Biochemist: The target is a YARHG domain-containing protein from a Verrucomicrobiota bacterium, possibly just one domain of it.

Its sequence is: MFPETRTRRLTAADVAGWDEDKLRYAINEIYARGGYDFATPEIKDIFMRLSWYNDRVVIGRSQDEAARHLSPLENANLEFLQRIRQARVH

The starting binder, a 125-residue nanobody, is: QVQLVESGGGSVQAGGSLRLSCAASGNTSNVYTMGWFRQGPGKEREGVASILRVYGLTYYTDSVKGRFTISQDNAKNTIYLQMNSLKPEDTAMYFCAGRNRFTFDTLKASLWAYWGRGTQVTVSS

Backbone model:
Amino acid sequence: MFPETRTRRLTAADVAGWDEDKLRYAINEIYARGGYDFATPEIKDIFMRLSWYNDRVVIGRSQDEAARHLSPLENANLEFLQRIRQARVH
Amino acid sequence: QVQLVESGGGSVQAGGSLRLSCAASGNTSNVYTMGWFRQGPGKEREGVASILRVYGLTYYTDSVKGRFTISQDNAKNTIYLQMNSLKPEDTAMYFCAGRNRFTFDTLKASLWAYWGRGTQVTVSS
Repeated sequence: MFPETRTRRLTAADVAGWDEDKLRYAINEIYARGGYDFATPEIKDIFMRLSWYNDRVVIGRSQDEAARHLSPLENANLEFLQRIRQARVH
Repeated sequence: QVQLVESGGGSVQAGGSLRLSCAASGNTSNVYTMGWFRQGPGKEREGVASILRVYGLTYYTDSVKGRFTISQDNAKNTIYLQMNSLKPEDTAMYFCAGRNRFTFDTLKASLWAYWGRGTQVTVSS
């Protein structure tokens, strides 16, 4: 439920109030749109309950392969969110 | 701080219906999961239902499936519990609870961070 990740470039102001879990699930949702087959069972269980993910997941598809099925905008937002998340961990 | 305020409790005859509400206020942006617990006389607190607010995914304890429905209005930071076909064994203090994790299919009270004061539901035969 993060439609902005495919409609516009996210900024630092957009995510300033996001905690680790929200960042994690925004990133996960982007990968799910690319048909990523989640390795973490807890995460996969959530997305498998969403009909749109069931229609597009490809068994064994990696994150790298999923990213090839994403728009340039979605990939830019994915990279941005990963950088924010990494910066907060350290 | 997160405050949870329940309402809608009361007395009803068996077979009747009640709708509980729980309004969340304060720093609610990181309350990803909300749910209902209950505690009957002389019993331990048990989970009833939960909802993962971002995706609207729900989870229920077996004893209420088909009779109770959890729902939400995210614009109002409020969840509801529609309780139909009520039985005397549903008599309990009902508590709203909140969790700062996306995982929602756990009804272990110890894993829930925020709690309301509760609202009494009494079902007479």

What does the site look like?

Structural biologist: All structures and binding outcomes here are computed, not measured. The target offers a hydrophobic patch of I46, F47 and L50, bordered by M1, E29, E42 and R49, and a charged stretch of D19, D21 and K22 beside Y25. The nanobody's CDR2 covers the patch, CDR1 meets the charged stretch, and CDR3 reaches both. Numbering is sequential along each chain, not an antibody scheme. Each round edits the parent, the best design so far.

Biochemist: We begin with L57→I/R101→V/F104→G. Binder L57 rests against target I46, R49 and L50, R101 grazes D21, and F104 leans on R49. Is this variant predicted to bind better?

Structural biologist: No, predicted worse, and no reliable pose emerges. Glycine removes a ring and loosens the loop, which may contribute, but the edits can't be separated.

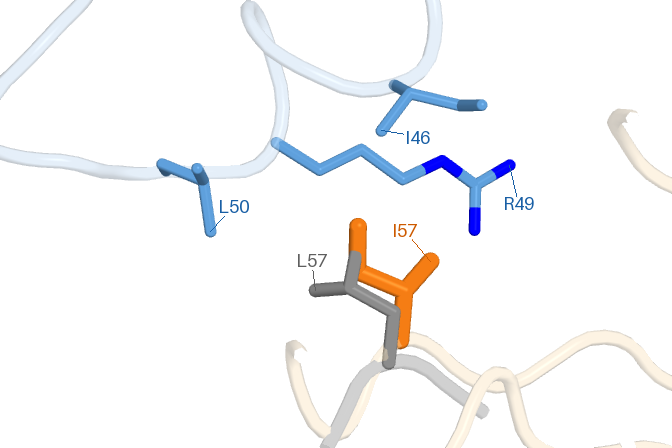
L57→I beside target I46, R49 and L50, with the old side chain gray, the new one orange and target residues blue. Only one of the repeated predictions is pictured each time, with dashes for its possible hydrogen bonds; only those that persist from model to model count as bonds in the text.

Biochemist: L57→R/F104→W changes two of the binder's contacts with target R49. What is the expected outcome?

Structural biologist: Binding is expected to be impaired relative to the parent. The pose is uncertain, but arginine plausibly brings unwelcome positive charge near R49, and tryptophan may crowd the site.

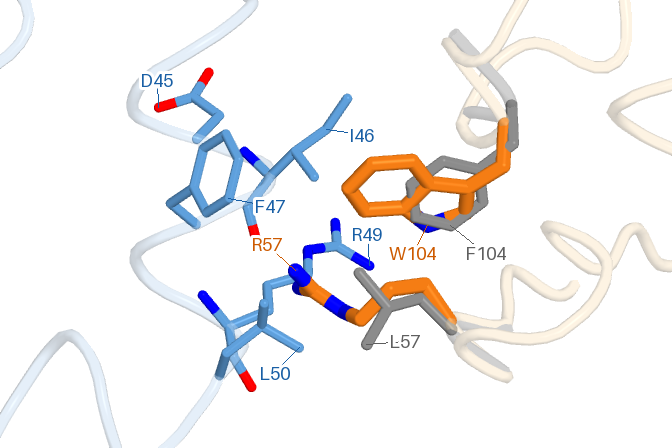
L57→R/F104→W laid onto the parent's pose, near target I46, R49 and L50.

Biochemist: Binder N30 and Y32 touch target D19, Y32 through a hydrogen bond, while F102 lies against D21, K22 and Y25. Could N30→A/Y32→D/F102→M boost predicted binding?

Structural biologist: No, it is predicted to reduce binding. Without a dependable pose, I can only infer that aspartate repels D19 and methionine poorly replaces a flat ring.

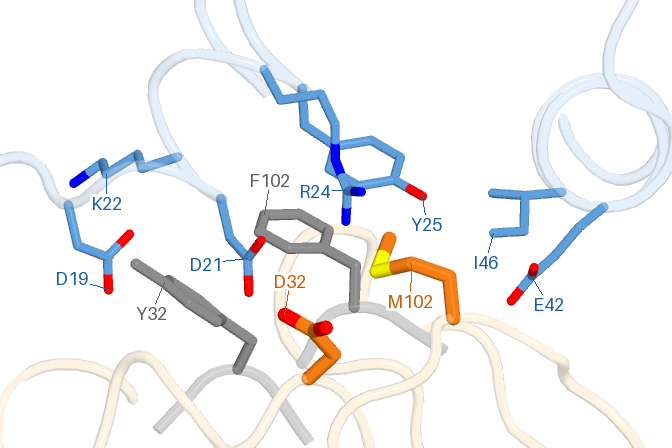
F102→M and Y32→D with target D19, D21, K22 and Y25.

Biochemist: Neither binder V31 nor A113 touches the target consistently. Does binding survive V31→I/A113→L?

Structural biologist: Yes, it is predicted about level, so the parent stays. The larger side chains find no lasting contact either. Binder Y55 loses its packing against target F47, and F102 against K22, apparently at little cost.

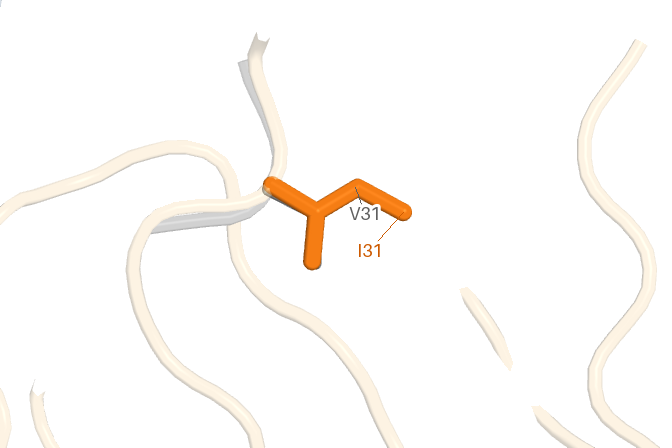
V31→I, with no target residue close enough to draw.

Biochemist: Binder T58 hydrogen-bonds through its backbone to target R49, and T103 touches E42. How would you categorise T58→E/T103→S?

Structural biologist: Affinity-enhancing in the prediction, so this becomes the parent. Neither new residue holds a steady contact, and binder F102 loses touch with target K22, so the contacts don't explain the gain. Glutamate might complement R49's charge from a distance.

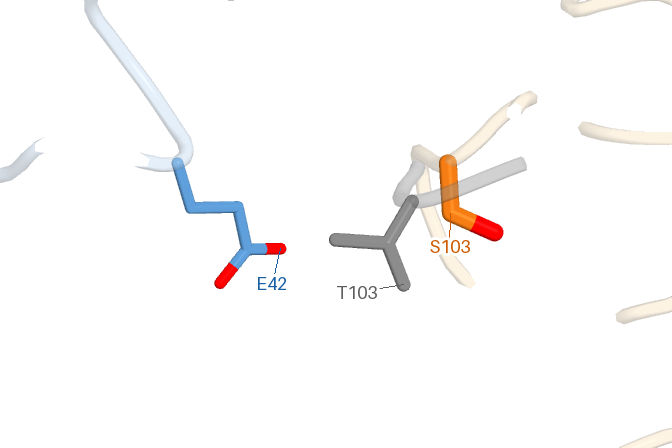
T103→S beside target E42.

Biochemist: Binder Y32 still meets target D19 and K22. F102 touches D21 and Y25, now with a backbone hydrogen bond to D21. How does Y32→D/F102→H change binding?

Structural biologist: It sharply erodes predicted binding, leaving no trustworthy pose. An acid again lands near D19, and histidine may be too polar to pack as phenylalanine does.

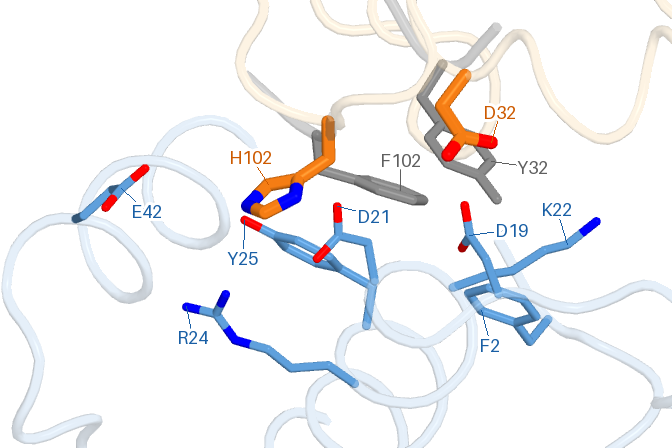
F102→H and Y32→D among target D19, D21, K22 and Y25.

Biochemist: Y32→K/L52→M/Y55→N alters that D19 contact too. Binder L52 touches target I46, while Y55 sits among M1, F47 and L50 and hydrogen-bonds to E29. Is this a better binder?

Structural biologist: No, predicted far worse, with its placement unresolved. Asparagine is probably too short to fill tyrosine's space or reach E29, though the other edits may share the blame.

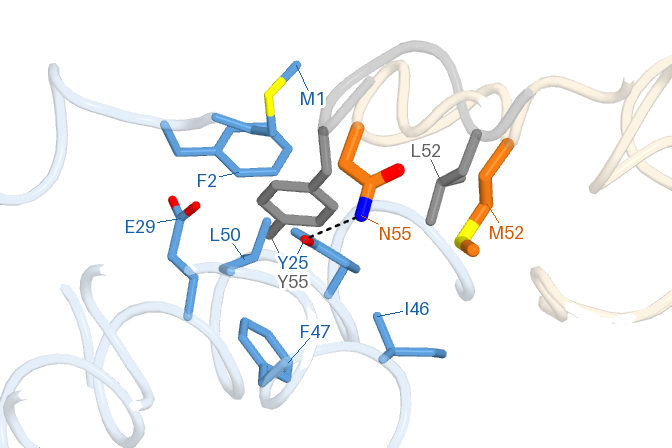
Y55→N and L52→M with target M1, E29, I46, F47 and L50.

Biochemist: What do you expect from Y32→R/R101→N/F102→D? All three binder residues face the target's charged stretch, R101 only brushing D21.

Structural biologist: Predicted binding is severely impaired relative to the parent. No convincing complex forms in the model. Aspartate at 102 would give up packing against target Y25 and put like charges together at D21.

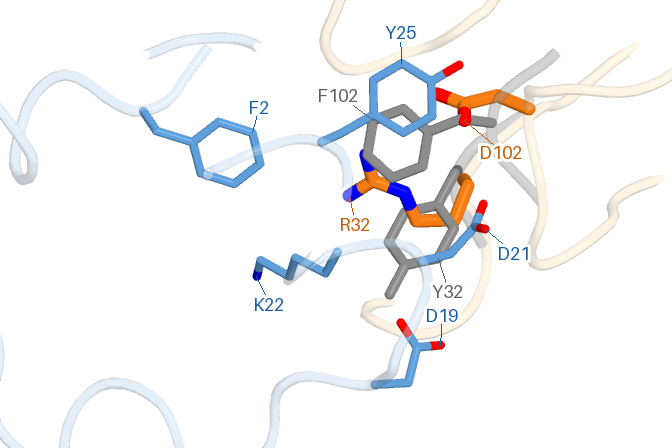
F102→D and Y32→R laid onto the parent's pose, near target D19, D21, K22 and Y25.

Biochemist: Could Y32→A/N100→L strengthen modelled binding? Binder Y32 bonds to target D19, whereas N100 scarcely reaches D21.

Structural biologist: No, it is expected to reduce binding greatly, and the pose is unsettled. Alanine adds no charge, so simply losing the ring and its hydrogen bond may be costly, although leucine's effect isn't isolated.

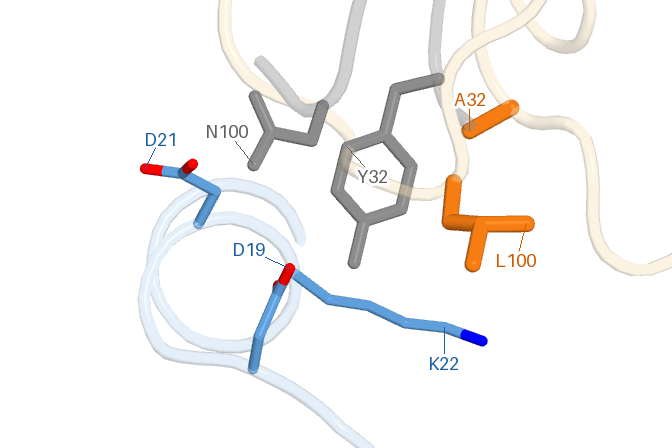
Y32→A/N100→L near target D19, D21 and K22.

Biochemist: Binder E58 has no stable contact, and F104 lies against target I46 and R49. Does binding come through E58→T/F104→P intact?

Structural biologist: No, it is predicted to weaken. Binder T58 regains its backbone bond to R49, Y59 also engages R49, and P104 touches E42 and I46. Extra contacts don't guarantee improvement: proline may strain the loop, or the lost charge may matter.

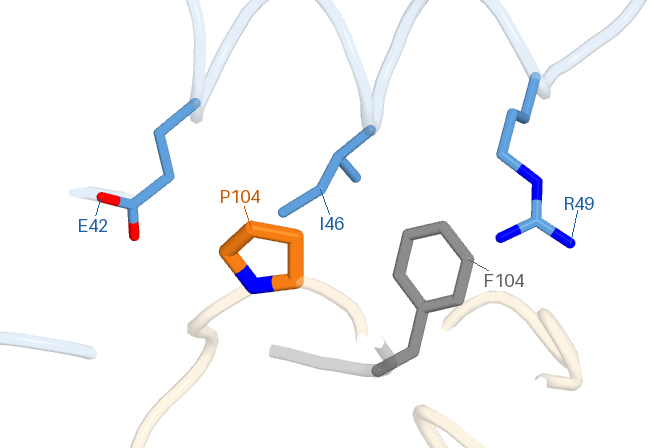
F104→P with target E42, I46 and R49.

Biochemist: Binder L52 and L57 both contact target I46, with L57 also reaching R49 and L50. Where does L52→F/L57→N fall?

Structural biologist: Strongly affinity-reducing, as computed, with no credible pose. Phenylalanine may overfill one spot while asparagine sets a polar amide against the hydrophobic patch.

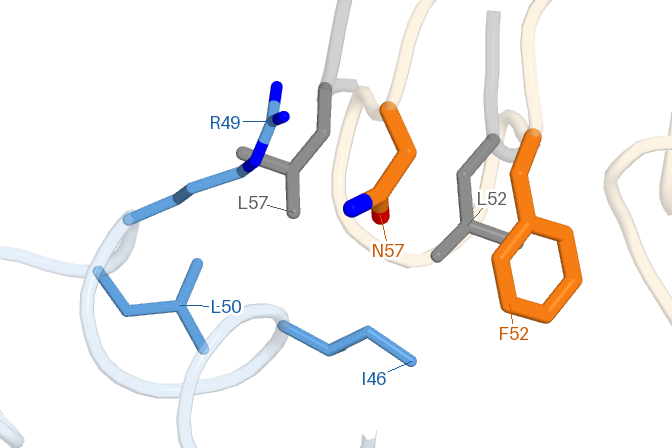
L57→N and L52→F beside target I46, R49 and L50.

Biochemist: What does L57→V/F102→P do? It replaces that same leucine and the binder's ring against target D21 and Y25.

Structural biologist: It erodes modelled binding badly. The new contacts are uncertain, but valine has less reach, and proline removes both the aromatic ring and the backbone NH, possibly disrupting the bond to D21.

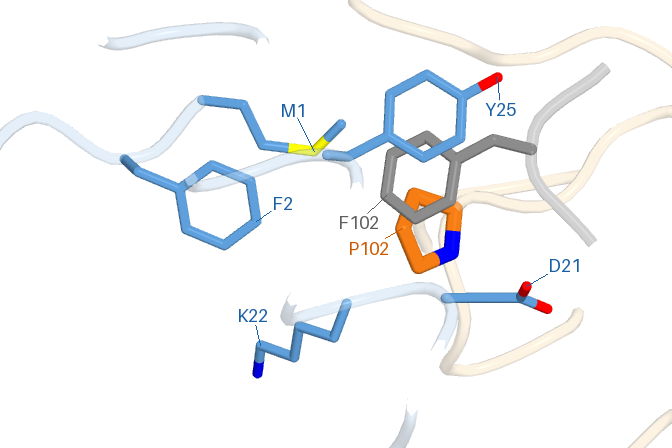
F102→P near target D21, K22 and Y25.

Biochemist: Y55→F/F102→N/F104→H changes the binder's rings at target E29, Y25 and R49, respectively. Is it predicted to beat the parent?

Structural biologist: No, predicted far worse, without a reliable pose. Phenylalanine lacks the hydroxyl that bonds to E29, but two hydrophobic CDR3 residues also turn polar, so the hydroxyl's own worth is unclear.

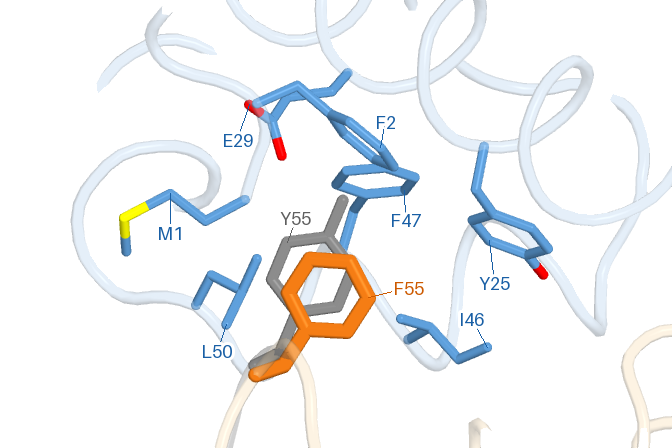
Y55→F laid onto the parent's pose, with target M1, E29, F47 and L50.

Biochemist: Binder Y55 nestles against target M1, E29, F47 and L50, and R101 skims D21. What is expected of Y55→R/R101→Y?

Structural biologist: Computed binding is heavily impaired, and the binder can't be placed with confidence. Arginine could in principle pair with E29, but its charge probably suits the otherwise hydrophobic surroundings poorly.

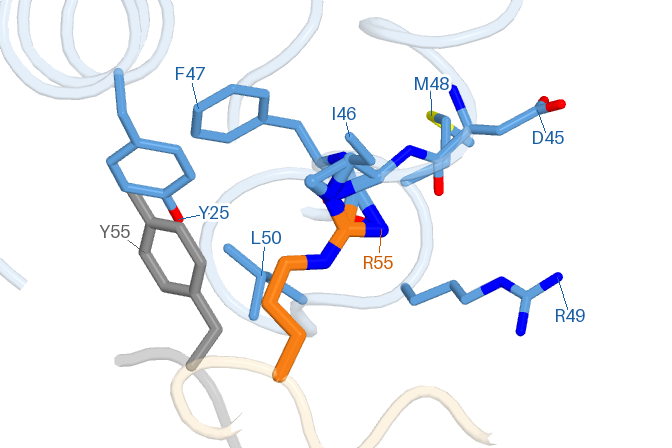
Y55→R with target Y25, I46, F47 and L50.

Biochemist: Could R101→K/F104→L/S110→E boost predicted binding? Binder R101 grazes target D21, F104 covers I46 and R49, and S110 has no regular partner.

Structural biologist: Yes, it is predicted to boost binding, and becomes the parent. L104 keeps the R49 contact, suggesting a ring is unnecessary there. Binder K101 sits near the like-charged target R24, and E110 makes no steady contact, so the gain has no clear structural explanation.

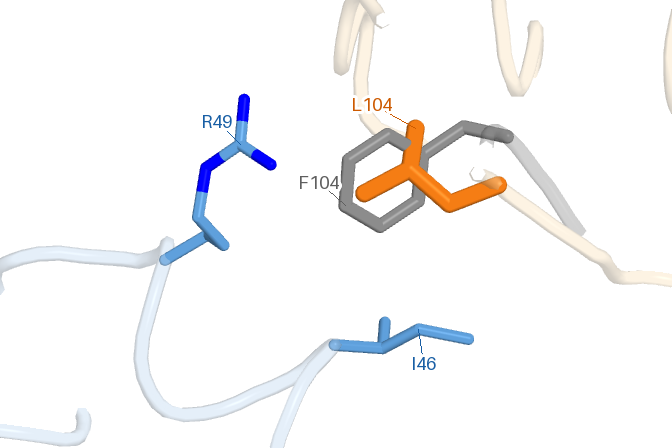
F104→L beside target I46 and R49.

Biochemist: Now binder E58 has a backbone bond to target R49, L104 touches R49, and L57 spans I46, R49 and L50. Does binding survive L57→I/E58→I/L104→M intact?

Structural biologist: No, it weakens in the prediction. I57 loses L50, I58 only brushes R49, and M104 touches both I46 and R49. Leucine's shape at 57 or the acid at 58 may be what is missed.

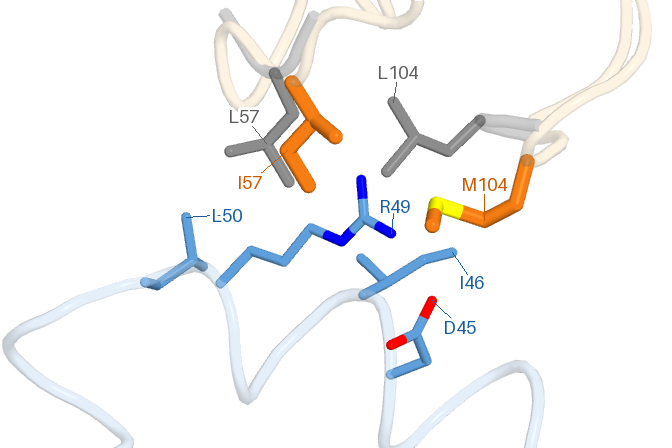
L57→I and L104→M with target I46, R49 and L50.

Biochemist: How would you classify S29→D/Y32→H/A113→N? Binder Y32 bonds to target D19 and touches K22, while S29 and A113 lack steady contacts.

Structural biologist: Strongly affinity-enhancing by prediction, making it the new parent. H32 preserves tyrosine's contacts, and binder D29 just reaches target K22. Binder N30 gains hydrogen bonds to the backbone of target G17 and D19, and V54 forms a backbone-to-backbone bond with M1. Perhaps the smaller ring lets the loops settle closer, helped by aspartate's attraction to lysine.

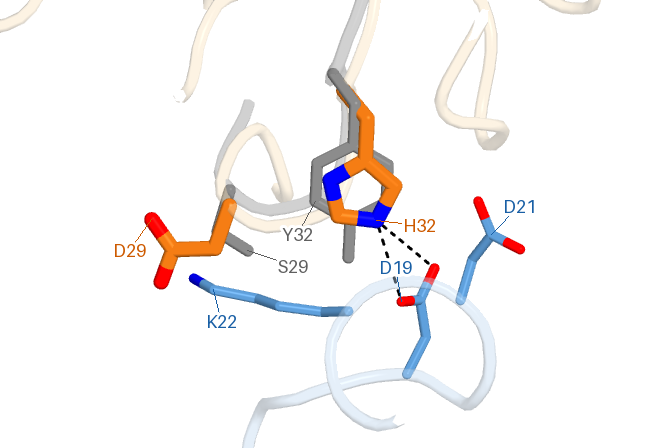
Y32→H and S29→D near target D19, D21 and K22.

Biochemist: How does R99→L/S103→T/A109→P affect binding? None of these binder residues consistently meets the target.

Structural biologist: It leaves predicted binding about as it is, and the parent stays. T103 lightly touches target I46 while the others remain unengaged, which suggests these positions are peripheral.

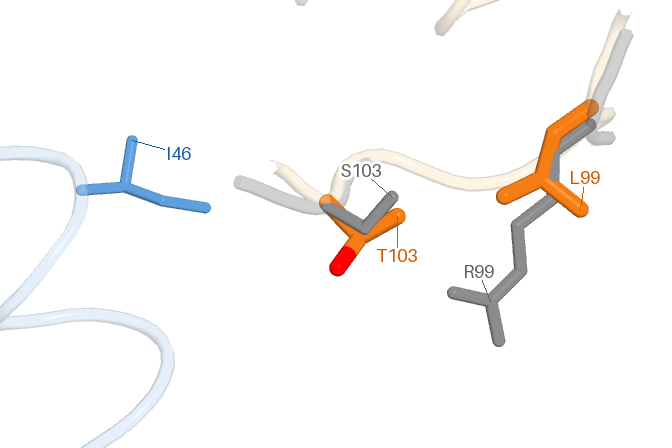
S103→T and R99→L with target I46.

Biochemist: Binder H32 holds target D19 and K22, E58 has its backbone bond to R49, and N113 has no steady partner. Is H32→Y/E58→T/N113→L the better binder?

Structural biologist: No, predicted far worse. Y32 keeps those contacts and adds D21, but T58 hardly reaches R49, and the hydrogen bonds from binder N30 and V54 to the target backbone vanish. They come and go with histidine, supporting the idea of a closer fit, although no round changes position 32 alone.

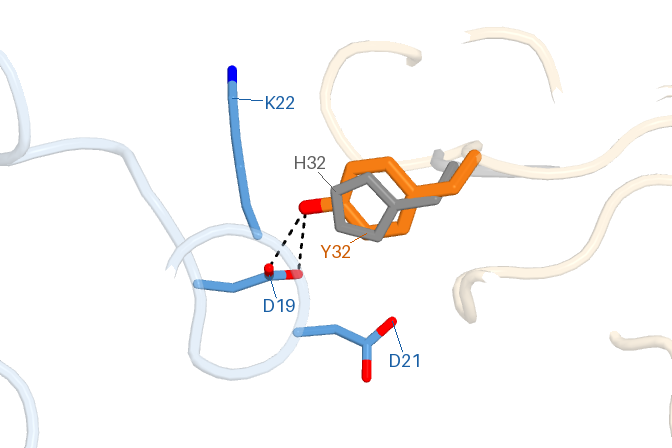
H32→Y beside target D19, D21 and K22.

Biochemist: Which design comes out best overall?

Structural biologist: The one carrying S29→D/Y32→H/T58→E/R101→K/T103→S/F104→L/S110→E/A113→N. It is predicted to bind far better than the start, with a confidently modelled interface.

Its sequence is: QVQLVESGGGSVQAGGSLRLSCAASGNTDNVHTMGWFRQGPGKEREGVASILRVYGLEYYTDSVKGRFTISQDNAKNTIYLQMNSLKPEDTAMYFCAGRNKFSLDTLKAELWNYWGRGTQVTVSS

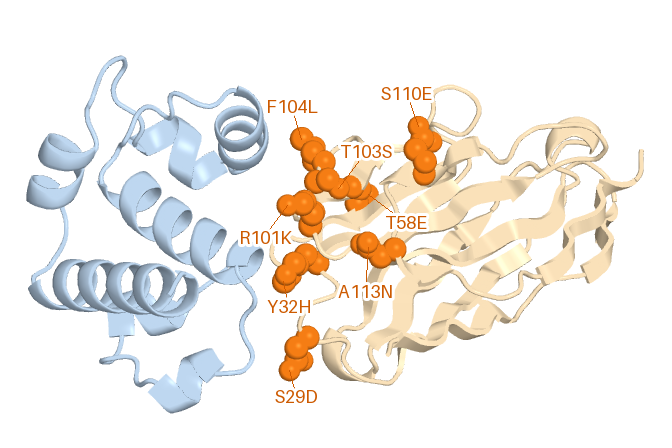
The whole final complex, with the target pale blue, the binder pale orange and side chains that differ from the start as orange spheres.

Biochemist: So what does this target want from a binder?

Structural biologist: The predictions favor leucines at binder positions 52 and 57 over the patch around target I46, with Y55 providing both a ring for packing and a hydroxyl for target E29. In CDR3, they favor F102 against target D21, K22 and Y25, and a hydrophobic residue such as leucine at 104 beside I46 and R49.

At target D19, they favor a compact hydrogen-bonding ring, binder H32, with N30 and V54 fastening onto the target's backbone. Glutamate at binder 58, near target R49, also accompanies the better designs.

They disfavor variants that put charged residues or alanine at 32, replace Y55 or F102, make 57 polar or beta-branched, or put glycine or proline at 104. Because the edits come in groups, each single-position preference remains an inference.